Biochemist: The surface this minibinder covers is a patch of loops and the adjoining start of a helix on a bacterial HTH gntR-type domain-containing protein.

The target sequence is: MAWTLDSDRPIFLQIVERIQTDIVSGRYQPGDKLPSVRDLAAEASVNPNTMQKAFAELERTGLVYSRRTSGRFITEDCHMIEQLKTSLATKKMEEFLAQMRQLGFQNDEILSLMNQTMKGEKQ

The starting binder, 85 residues long, is: SPGFSIEKPEEGELIVYLKELTEKTFEEIIKTIDEEAKKAGRELKVTVIVDKGLDRRAAWNFAYKLARVSIQRKINARISIRFEQ

Modelled complex:
Amino acid sequence: MAWTLDSDRPIFLQIVERIQTDIVSGRYQPGDKLPSVRDLAAEASVNPNTMQKAFAELERTGLVYSRRTSGRFITEDCHMIEQLKTSLATKKMEEFLAQMRQLGFQNDEILSLMNQTMKGEKQ
Amino acid sequence: SPGFSIEKPEEGELIVYLKELTEKTFEEIIKTIDEEAKKAGRELKVTVIVDKGLDRRAAWNFAYKLARVSIQRKINARISIRFEQ
Repeated sequence: MAWTLDSDRPIFLQIVERIQTDIVSGRYQPGDKLPSVRDLAAEASVNPNTMQKAFAELERTGLVYSRRTSGRFITEDCHMIEQLKTSLATKKMEEFLAQMRQLGFQNDEILSLMNQTMKGEKQ
Repeated sequence: SPGFSIEKPEEGELIVYLKELTEKTFEEIIKTIDEEAKKAGRELKVTVIVDKGLDRRAAWNFAYKLARVSIQRKINARISIRFEQ
């Protein structure tokens, strides 16, 4: 399965974001073994060094851990996963609000538009 | 019979053997975690061990919700999940 990567942004950050989303959504479950750096780099059509950089970042943040001789695994820490979900949602909300304010919308207008959009989704 | 059992191998540690994914079991587990965290006087390390007969994704969602509720209620615990075999 090929990944869709945007050449306008650092590739390793998009890899990190994809794996973070997979963890939060449950596509990777706690304790699951990740594919090797080499295998995942081939799947994503990226340089193995770039994939290694993304894995290093995931390990630094504690979302992925290494077992000697066994590979790399998704954290079993449910608090860390919950905190990740909240952090990802907050970042997207901040980006959305910044864009709406740049277009000149005030808070009440933003809330009204969000409410209407959410009502349309329930139809 | 209860939807879970517990083991306290050391002070500040709690093992929860999860057997059912019902709302009743959820509320009893969160209450137990809260009580044990208060007794510990420090961050309680909770390991939820999922019974082999339970659906893995449903059990994962159950444990994830335990962590979310513990954060919301400011329970001084850190919850990890393990699946039997």

How do they fit together?

Structural biologist: The binder's helix 2 lies across the target's G26 to D32 loop and the helix beginning at target C78. Its strand 4 makes backbone hydrogen bonds with target E76, C78 and H79. All the structures and binding changes here come from computation, and none has been measured.

Biochemist: The starting design is our incumbent, the one to beat. Binder W60 rests on target G26 and P30, while binder A63 grazes target C78. Suppose W60Y+A63N were introduced. What would happen to binding?

Structural biologist: It would probably weaken greatly. The candidate has no reliable placement on the target, so there are no new contacts to inspect. Both mutations add polarity, which may be costly to bury, but their effects can't be separated.

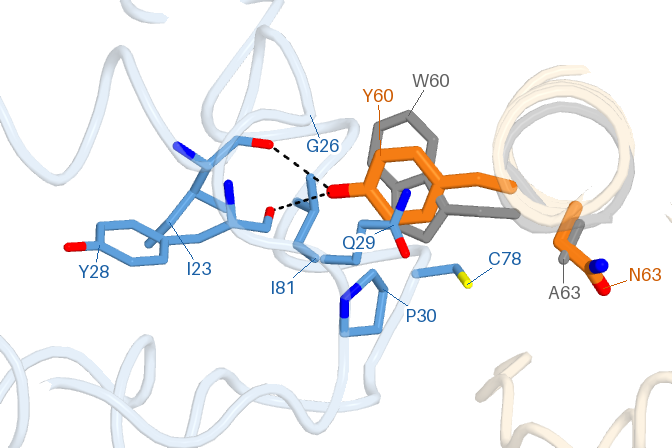
W60Y+A63N near target G26, P30 and C78, with old side chains gray, new ones orange and target residues blue. Throughout, dashed lines are the polar contacts of just the one model drawn; a bond that most other predictions lack is treated as absent in the text.

Biochemist: Binder R56 hydrogen-bonds to target Q29 and forms a salt bridge with target D32, and binder A63 sits just by target C78. Is R56M+A63E likely to hurt the interaction?

Structural biologist: Yes, it likely hurts badly, and no dependable binding mode emerges. Methionine cannot keep the salt bridge, and glutamate may put a charge in a tight space. Either could be responsible.

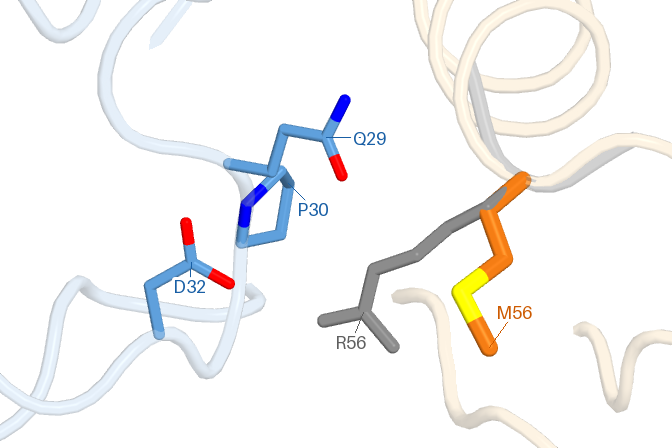
R56M laid onto the earlier design's pose, beside target Q29, P30 and D32.

Biochemist: In strand 4, binder I79 bonds through its backbone to target C78 and H79, and leans on that histidine. Should I79V be considered a gain-of-binding mutation?

Structural biologist: No, it is predicted to be neutral, so the incumbent stays. Valine keeps the same contacts. Both residues are beta-branched and suit a strand, and isoleucine's extra carbon seems to add little.

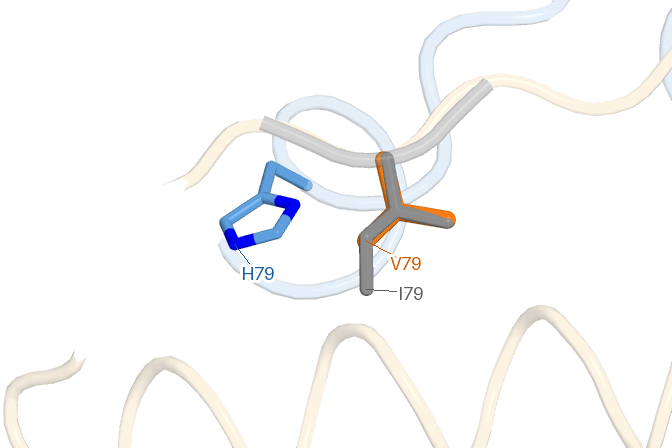
I79V beside target H79.

Biochemist: Binder T25, in helix 1, has no lasting contact with the target, while binder I71, in helix 2, touches target H79. True or false: T25I+I71R would boost affinity.

Structural biologist: False; predicted affinity stays level. Binder I25 still makes no lasting contact, and R71 trades the histidine for a salt bridge to target E82. Binder W60 gains target I81, but binder R57 loses its hydrogen bond to target G26, and binder R78 comes off target H79. The gains and losses may cancel.

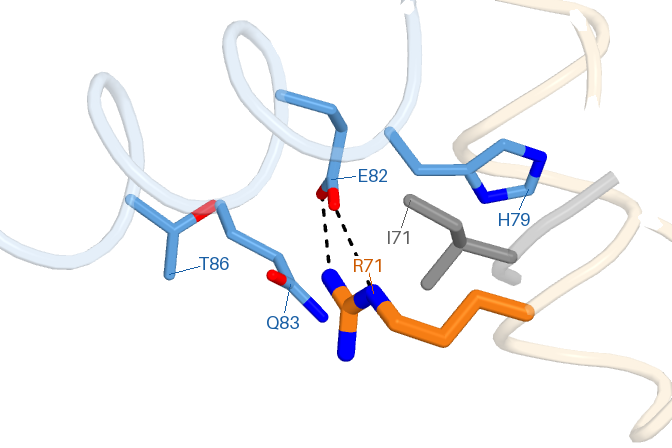
I71R with target H79, E82, Q83 and T86.

Biochemist: Binder R57, in helix 2, lies against target G26 and hydrogen-bonds to its backbone. Suppose we take R57N+I71F, which also replaces the isoleucine on target H79. What happens?

Structural biologist: Binding would probably fall sharply, and the modelled complex is too uncertain to read. Asparagine may be too short to reach the loop, or phenylalanine too bulky beside the histidine.

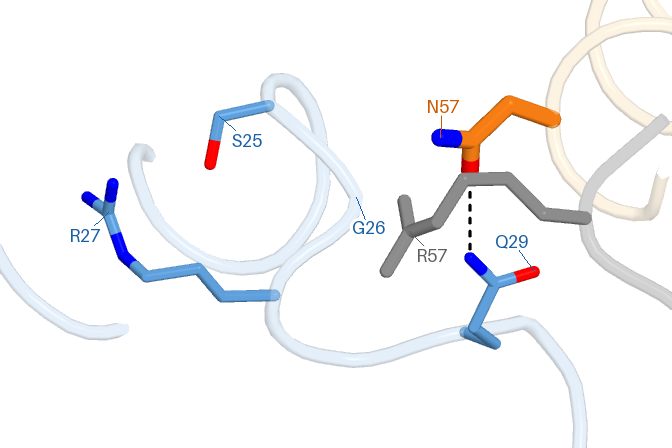
R57N near target S25, G26, R27 and Q29.

Biochemist: Binder T47, in strand 3, makes no consistent contact with the target. Is T47V likely to hurt?

Structural biologist: No, the interaction probably stays the same. Valine doesn't engage the target either, and its similar shape presumably leaves the strand undisturbed.

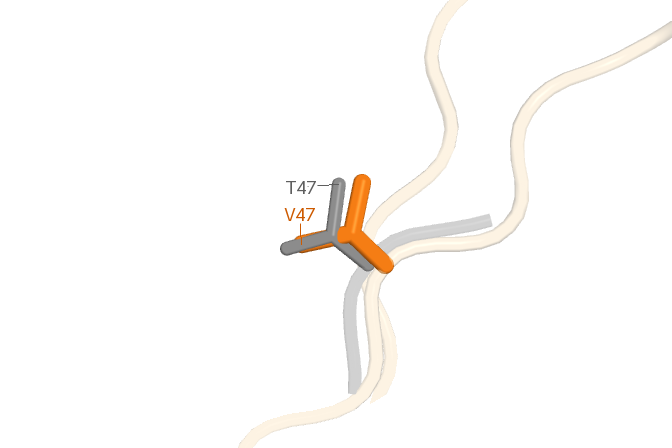
T47V, with no target residue close enough to be drawn.

Biochemist: The binder's I81, in strand 4, nestles against target P30 and C78 and pairs backbones with target E76. Does I81R count as a gain-of-binding mutation?

Structural biologist: No, it is predicted to lose a great deal of binding, with no convincing docked arrangement. Proline and cysteine offer a largely nonpolar surface, which probably suits a long, charged side chain poorly.

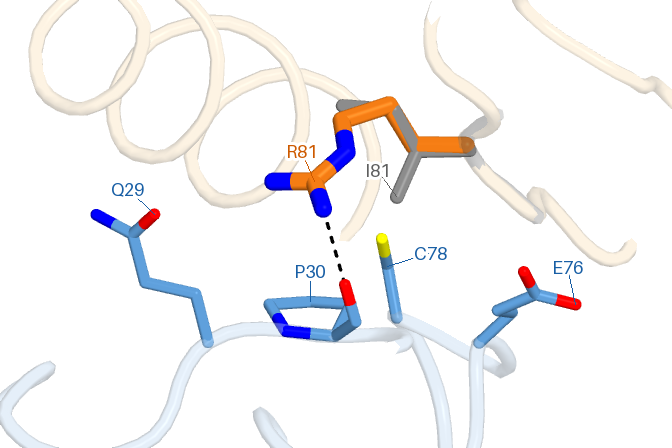
Binder mutation I81R among target Q29, P30, E76 and C78.

Biochemist: Binder A67, in helix 2, sits against target C78 and H79, and binder F83, in strand 4, just brushes target P30. True or false: A67Y+F83W would raise affinity.

Structural biologist: False; computed affinity drops steeply, and the binder's position becomes uncertain. I suspect tyrosine cannot fit where alanine approaches the target so closely, though the tryptophan could also contribute.

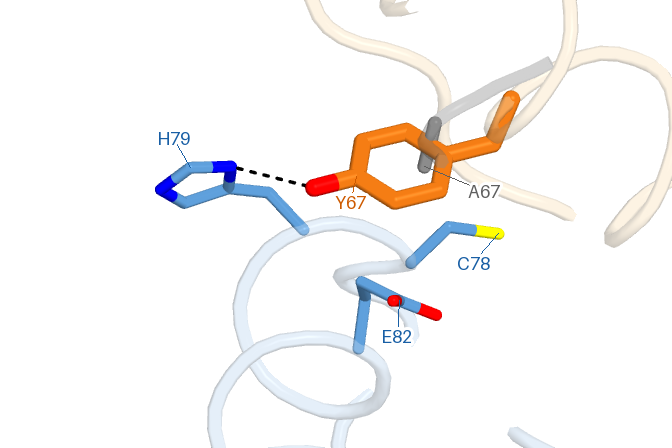
A67Y beside target C78, H79 and E82.

Biochemist: Suppose R57V were introduced alone, replacing the arginine that bonds to the backbone of target G26. What would binding do?

Structural biologist: It would probably weaken. No trustworthy complex shows the new contacts, but valine's side chain cannot donate that hydrogen bond and is less comfortable in a helix. Either could matter.

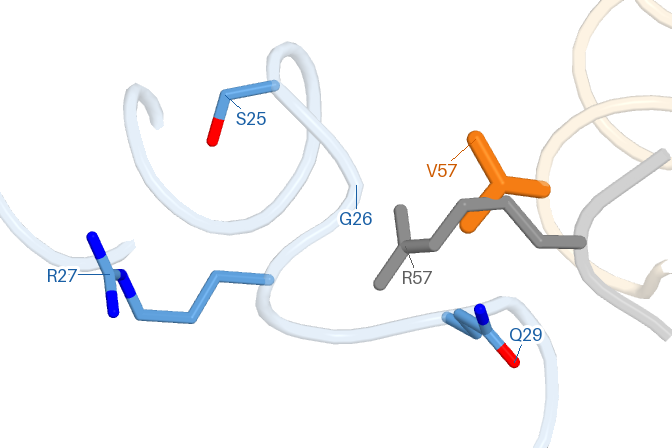
R57V near target S25, G26, R27 and Q29.

Biochemist: Binder R78, in strand 4, lies along target D77 and H79 and forms a salt bridge with the aspartate. Would R78A harm the interaction?

Structural biologist: Yes, it likely does severe harm, and the candidate finds no well-defined position. Alanine lacks both the charge and the reach, so this strand appears to need side-chain help as well as backbone bonds.

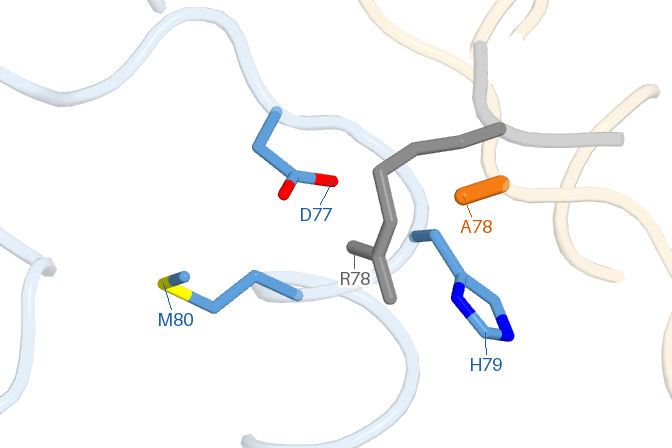
R78A with target D77, H79 and M80.

Biochemist: The incumbent is still the starting design, then, with its W60 on target G26 and P30. Should W60A be considered a gain-of-binding mutation?

Structural biologist: Yes, the predicted gain is large, and this becomes the incumbent. A60 only skims target Q29 and P30, but binder Y64 now reaches target P30 and C78, and binder F83 settles on target P30. The tryptophan may have been holding its neighbors away. The earlier tyrosine at this position is also bulky, which fits, although that candidate carries A63N too.

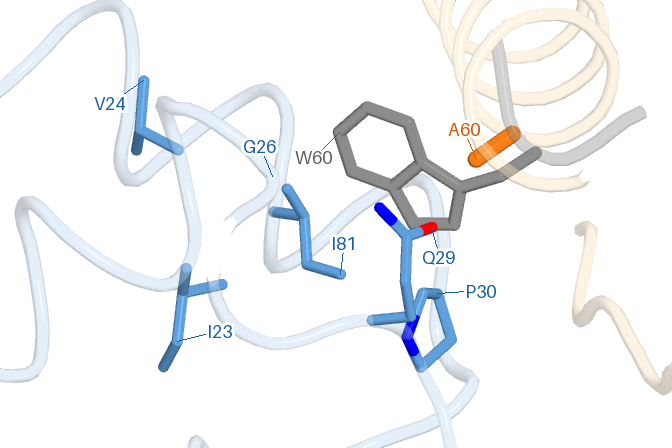
W60A near target G26, Q29, P30 and I81.

Biochemist: Binder A77, in strand 4, hydrogen-bonds through its backbone to target H79. True or false: adding A77S would boost affinity.

Structural biologist: False; expected affinity is about level, so alanine stays. Serine keeps the same bond, and since that comes from the backbone, a small side-chain change probably matters little.

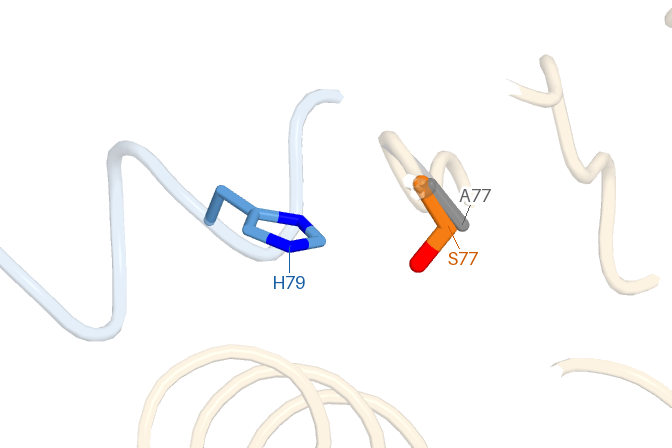
A77S beside target H79.

Biochemist: Binder V50, in strand 3, has no persistent target contact. Binder I79 now touches target C78 and H79 as well as bonding to them. Suppose V50A+I79V were introduced. What would happen?

Structural biologist: Binding would likely improve, and both mutations join W60A in the incumbent. V79 keeps the same contacts, A50 stays out of the interface, and binder A60 now rests against target P30. Those contacts don't really explain the gain. I79V alone looks neutral, but in the starting design, so I can't assign the credit to V50A.

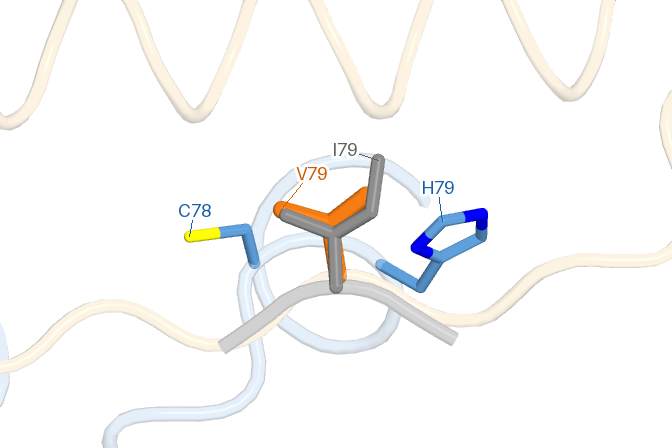
I79V with target C78 and H79.

Biochemist: In helix 2, binder Y64 contacts target P30, C78, I81 and E82, while binder Q72 has no regular partner on the target. Is Y64L+Q72E likely to hurt?

Structural biologist: No, it is predicted to help, and both are carried into the new incumbent. L64 touches the same residues, and E72 remains unengaged. Binder A60 now contacts target Q29, binder N61 hydrogen-bonds to that glutamine, and binder V79 adds a backbone pairing with target H79. In exchange, binder R57 loses a hydrogen bond to the backbone of target S25, and binder V79 and F83 lose their packing against target C78 and P30, respectively. Leucine may fill this mostly nonpolar patch more compactly and let the helix settle, though Q72E could share the credit.

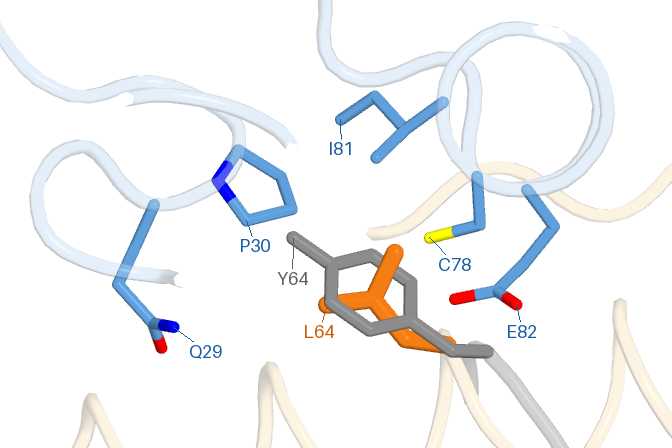
Y64L among target Q29, P30, C78, I81 and E82.

Biochemist: Binder L64 now covers that patch, and binder R78 still pairs with target D77 and touches target H79. Is L64I+R78K a gain-of-binding candidate?

Structural biologist: No, it is expected to lose binding. K78 keeps the salt bridge and the histidine contact. I64 keeps target P30 and C78 but loses target I81 and E82, and binder N61 no longer bonds to target Q29. That suggests isoleucine's branching fits less well, although the lysine isn't cleared.

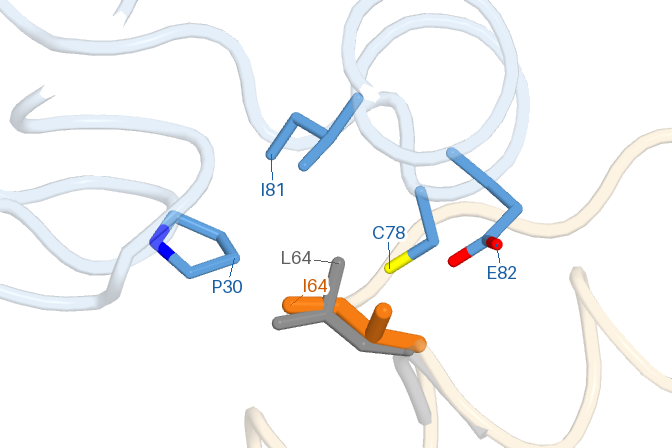
L64I with target P30, C78, I81 and E82.

Biochemist: In the incumbent, R56 of helix 2 hydrogen-bonds to the backbone of target G31 and forms a salt bridge with target D32. True or false: R56F would increase affinity.

Structural biologist: False; predicted affinity goes down. Phenylalanine makes only glancing contact with target Q29 through D32. This site seems to want a positive hydrogen-bond donor, which would also fit the poor result for the candidate containing R56M.

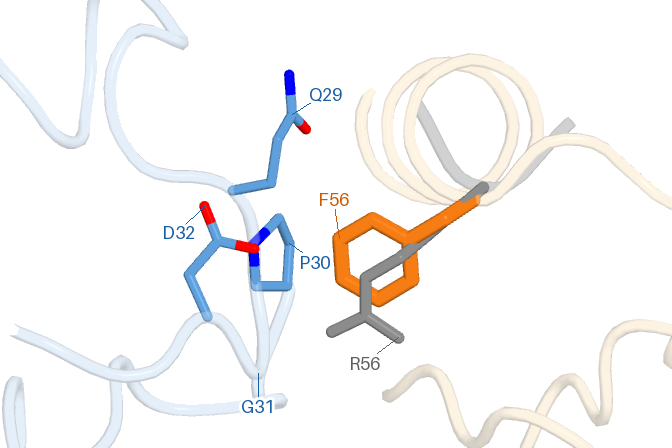
R56F beside target Q29, P30, G31 and D32.

Biochemist: Binder L64 touches target P30, C78, I81 and E82. The binder's own I81 shares that proline and cysteine and pairs backbones with target E76. Suppose L64Q+I81T were introduced. How would binding respond?

Structural biologist: It would probably weaken. Q64 touches target C78 and I81 and hydrogen-bonds to target E82 and the C78 backbone. T81 keeps the old contacts, and binder R82 gains a salt bridge to target E76. However, binder positions 60 and 64 both lose their packing against target P30. The new polar bonds may not repay the cost of shedding water and giving up nonpolar cover, though neither mutation is isolated.

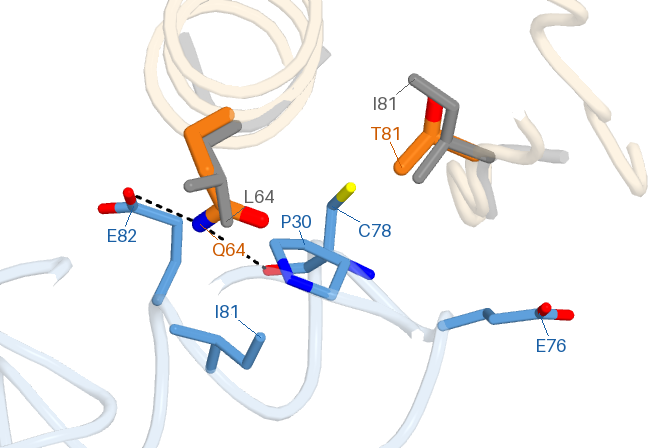
Binder mutations L64Q+I81T among target P30, E76, C78, I81 and E82.

Biochemist: Which design comes out best overall?

Structural biologist: The incumbent carrying V50A+W60A+Y64L+Q72E+I79V. It is predicted to bind far better than the starting design, and its interface is modelled with confidence.

Its sequence is: SPGFSIEKPEEGELIVYLKELTEKTFEEIIKTIDEEAKKAGRELKVTVIADKGLDRRAAANFALKLARVSIERKINARVSIRFEQ

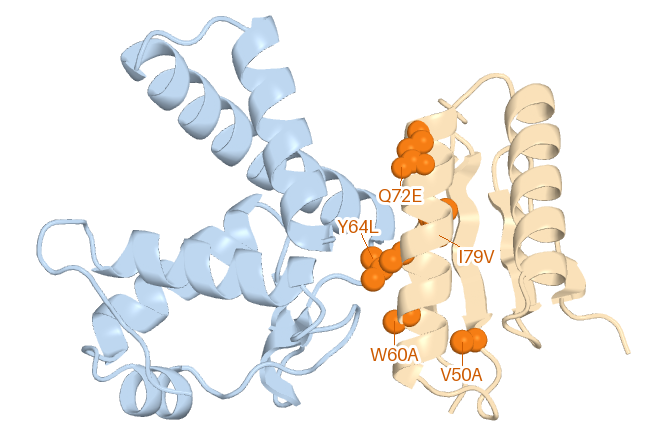
The whole final complex, with the target pale blue, the binder pale orange and side chains that differ from the start as orange spheres.

Biochemist: So what does this target want from a binder?

Structural biologist: The predictions favor a compact nonpolar center over target P30 and C78, with leucine at binder position 64, isoleucine at 81 and a small residue at 60, where alanine gives the clearest single gain. Binder A67 and I71 extend the packing to target H79, although a candidate with arginine at 71 holds level. Strand 4 supplies backbone bonds from binder positions 77, 79 and 81, accepting alanine or serine at 77 and isoleucine or valine at 79.

Around that center, they favor binder arginines: R56 for target D32, R57 for the backbone of target G26, and R78 for target D77. Binder R68 also pairs with target E82, though no candidate probes it. They argue against uncharged replacements at binder positions 56, 57 and 78, tryptophan at 60 and arginine at 81. More tentatively, since the evidence comes from paired mutations, they discourage enlarging binder A63 or A67, putting isoleucine at 64, or making the nonpolar center polar.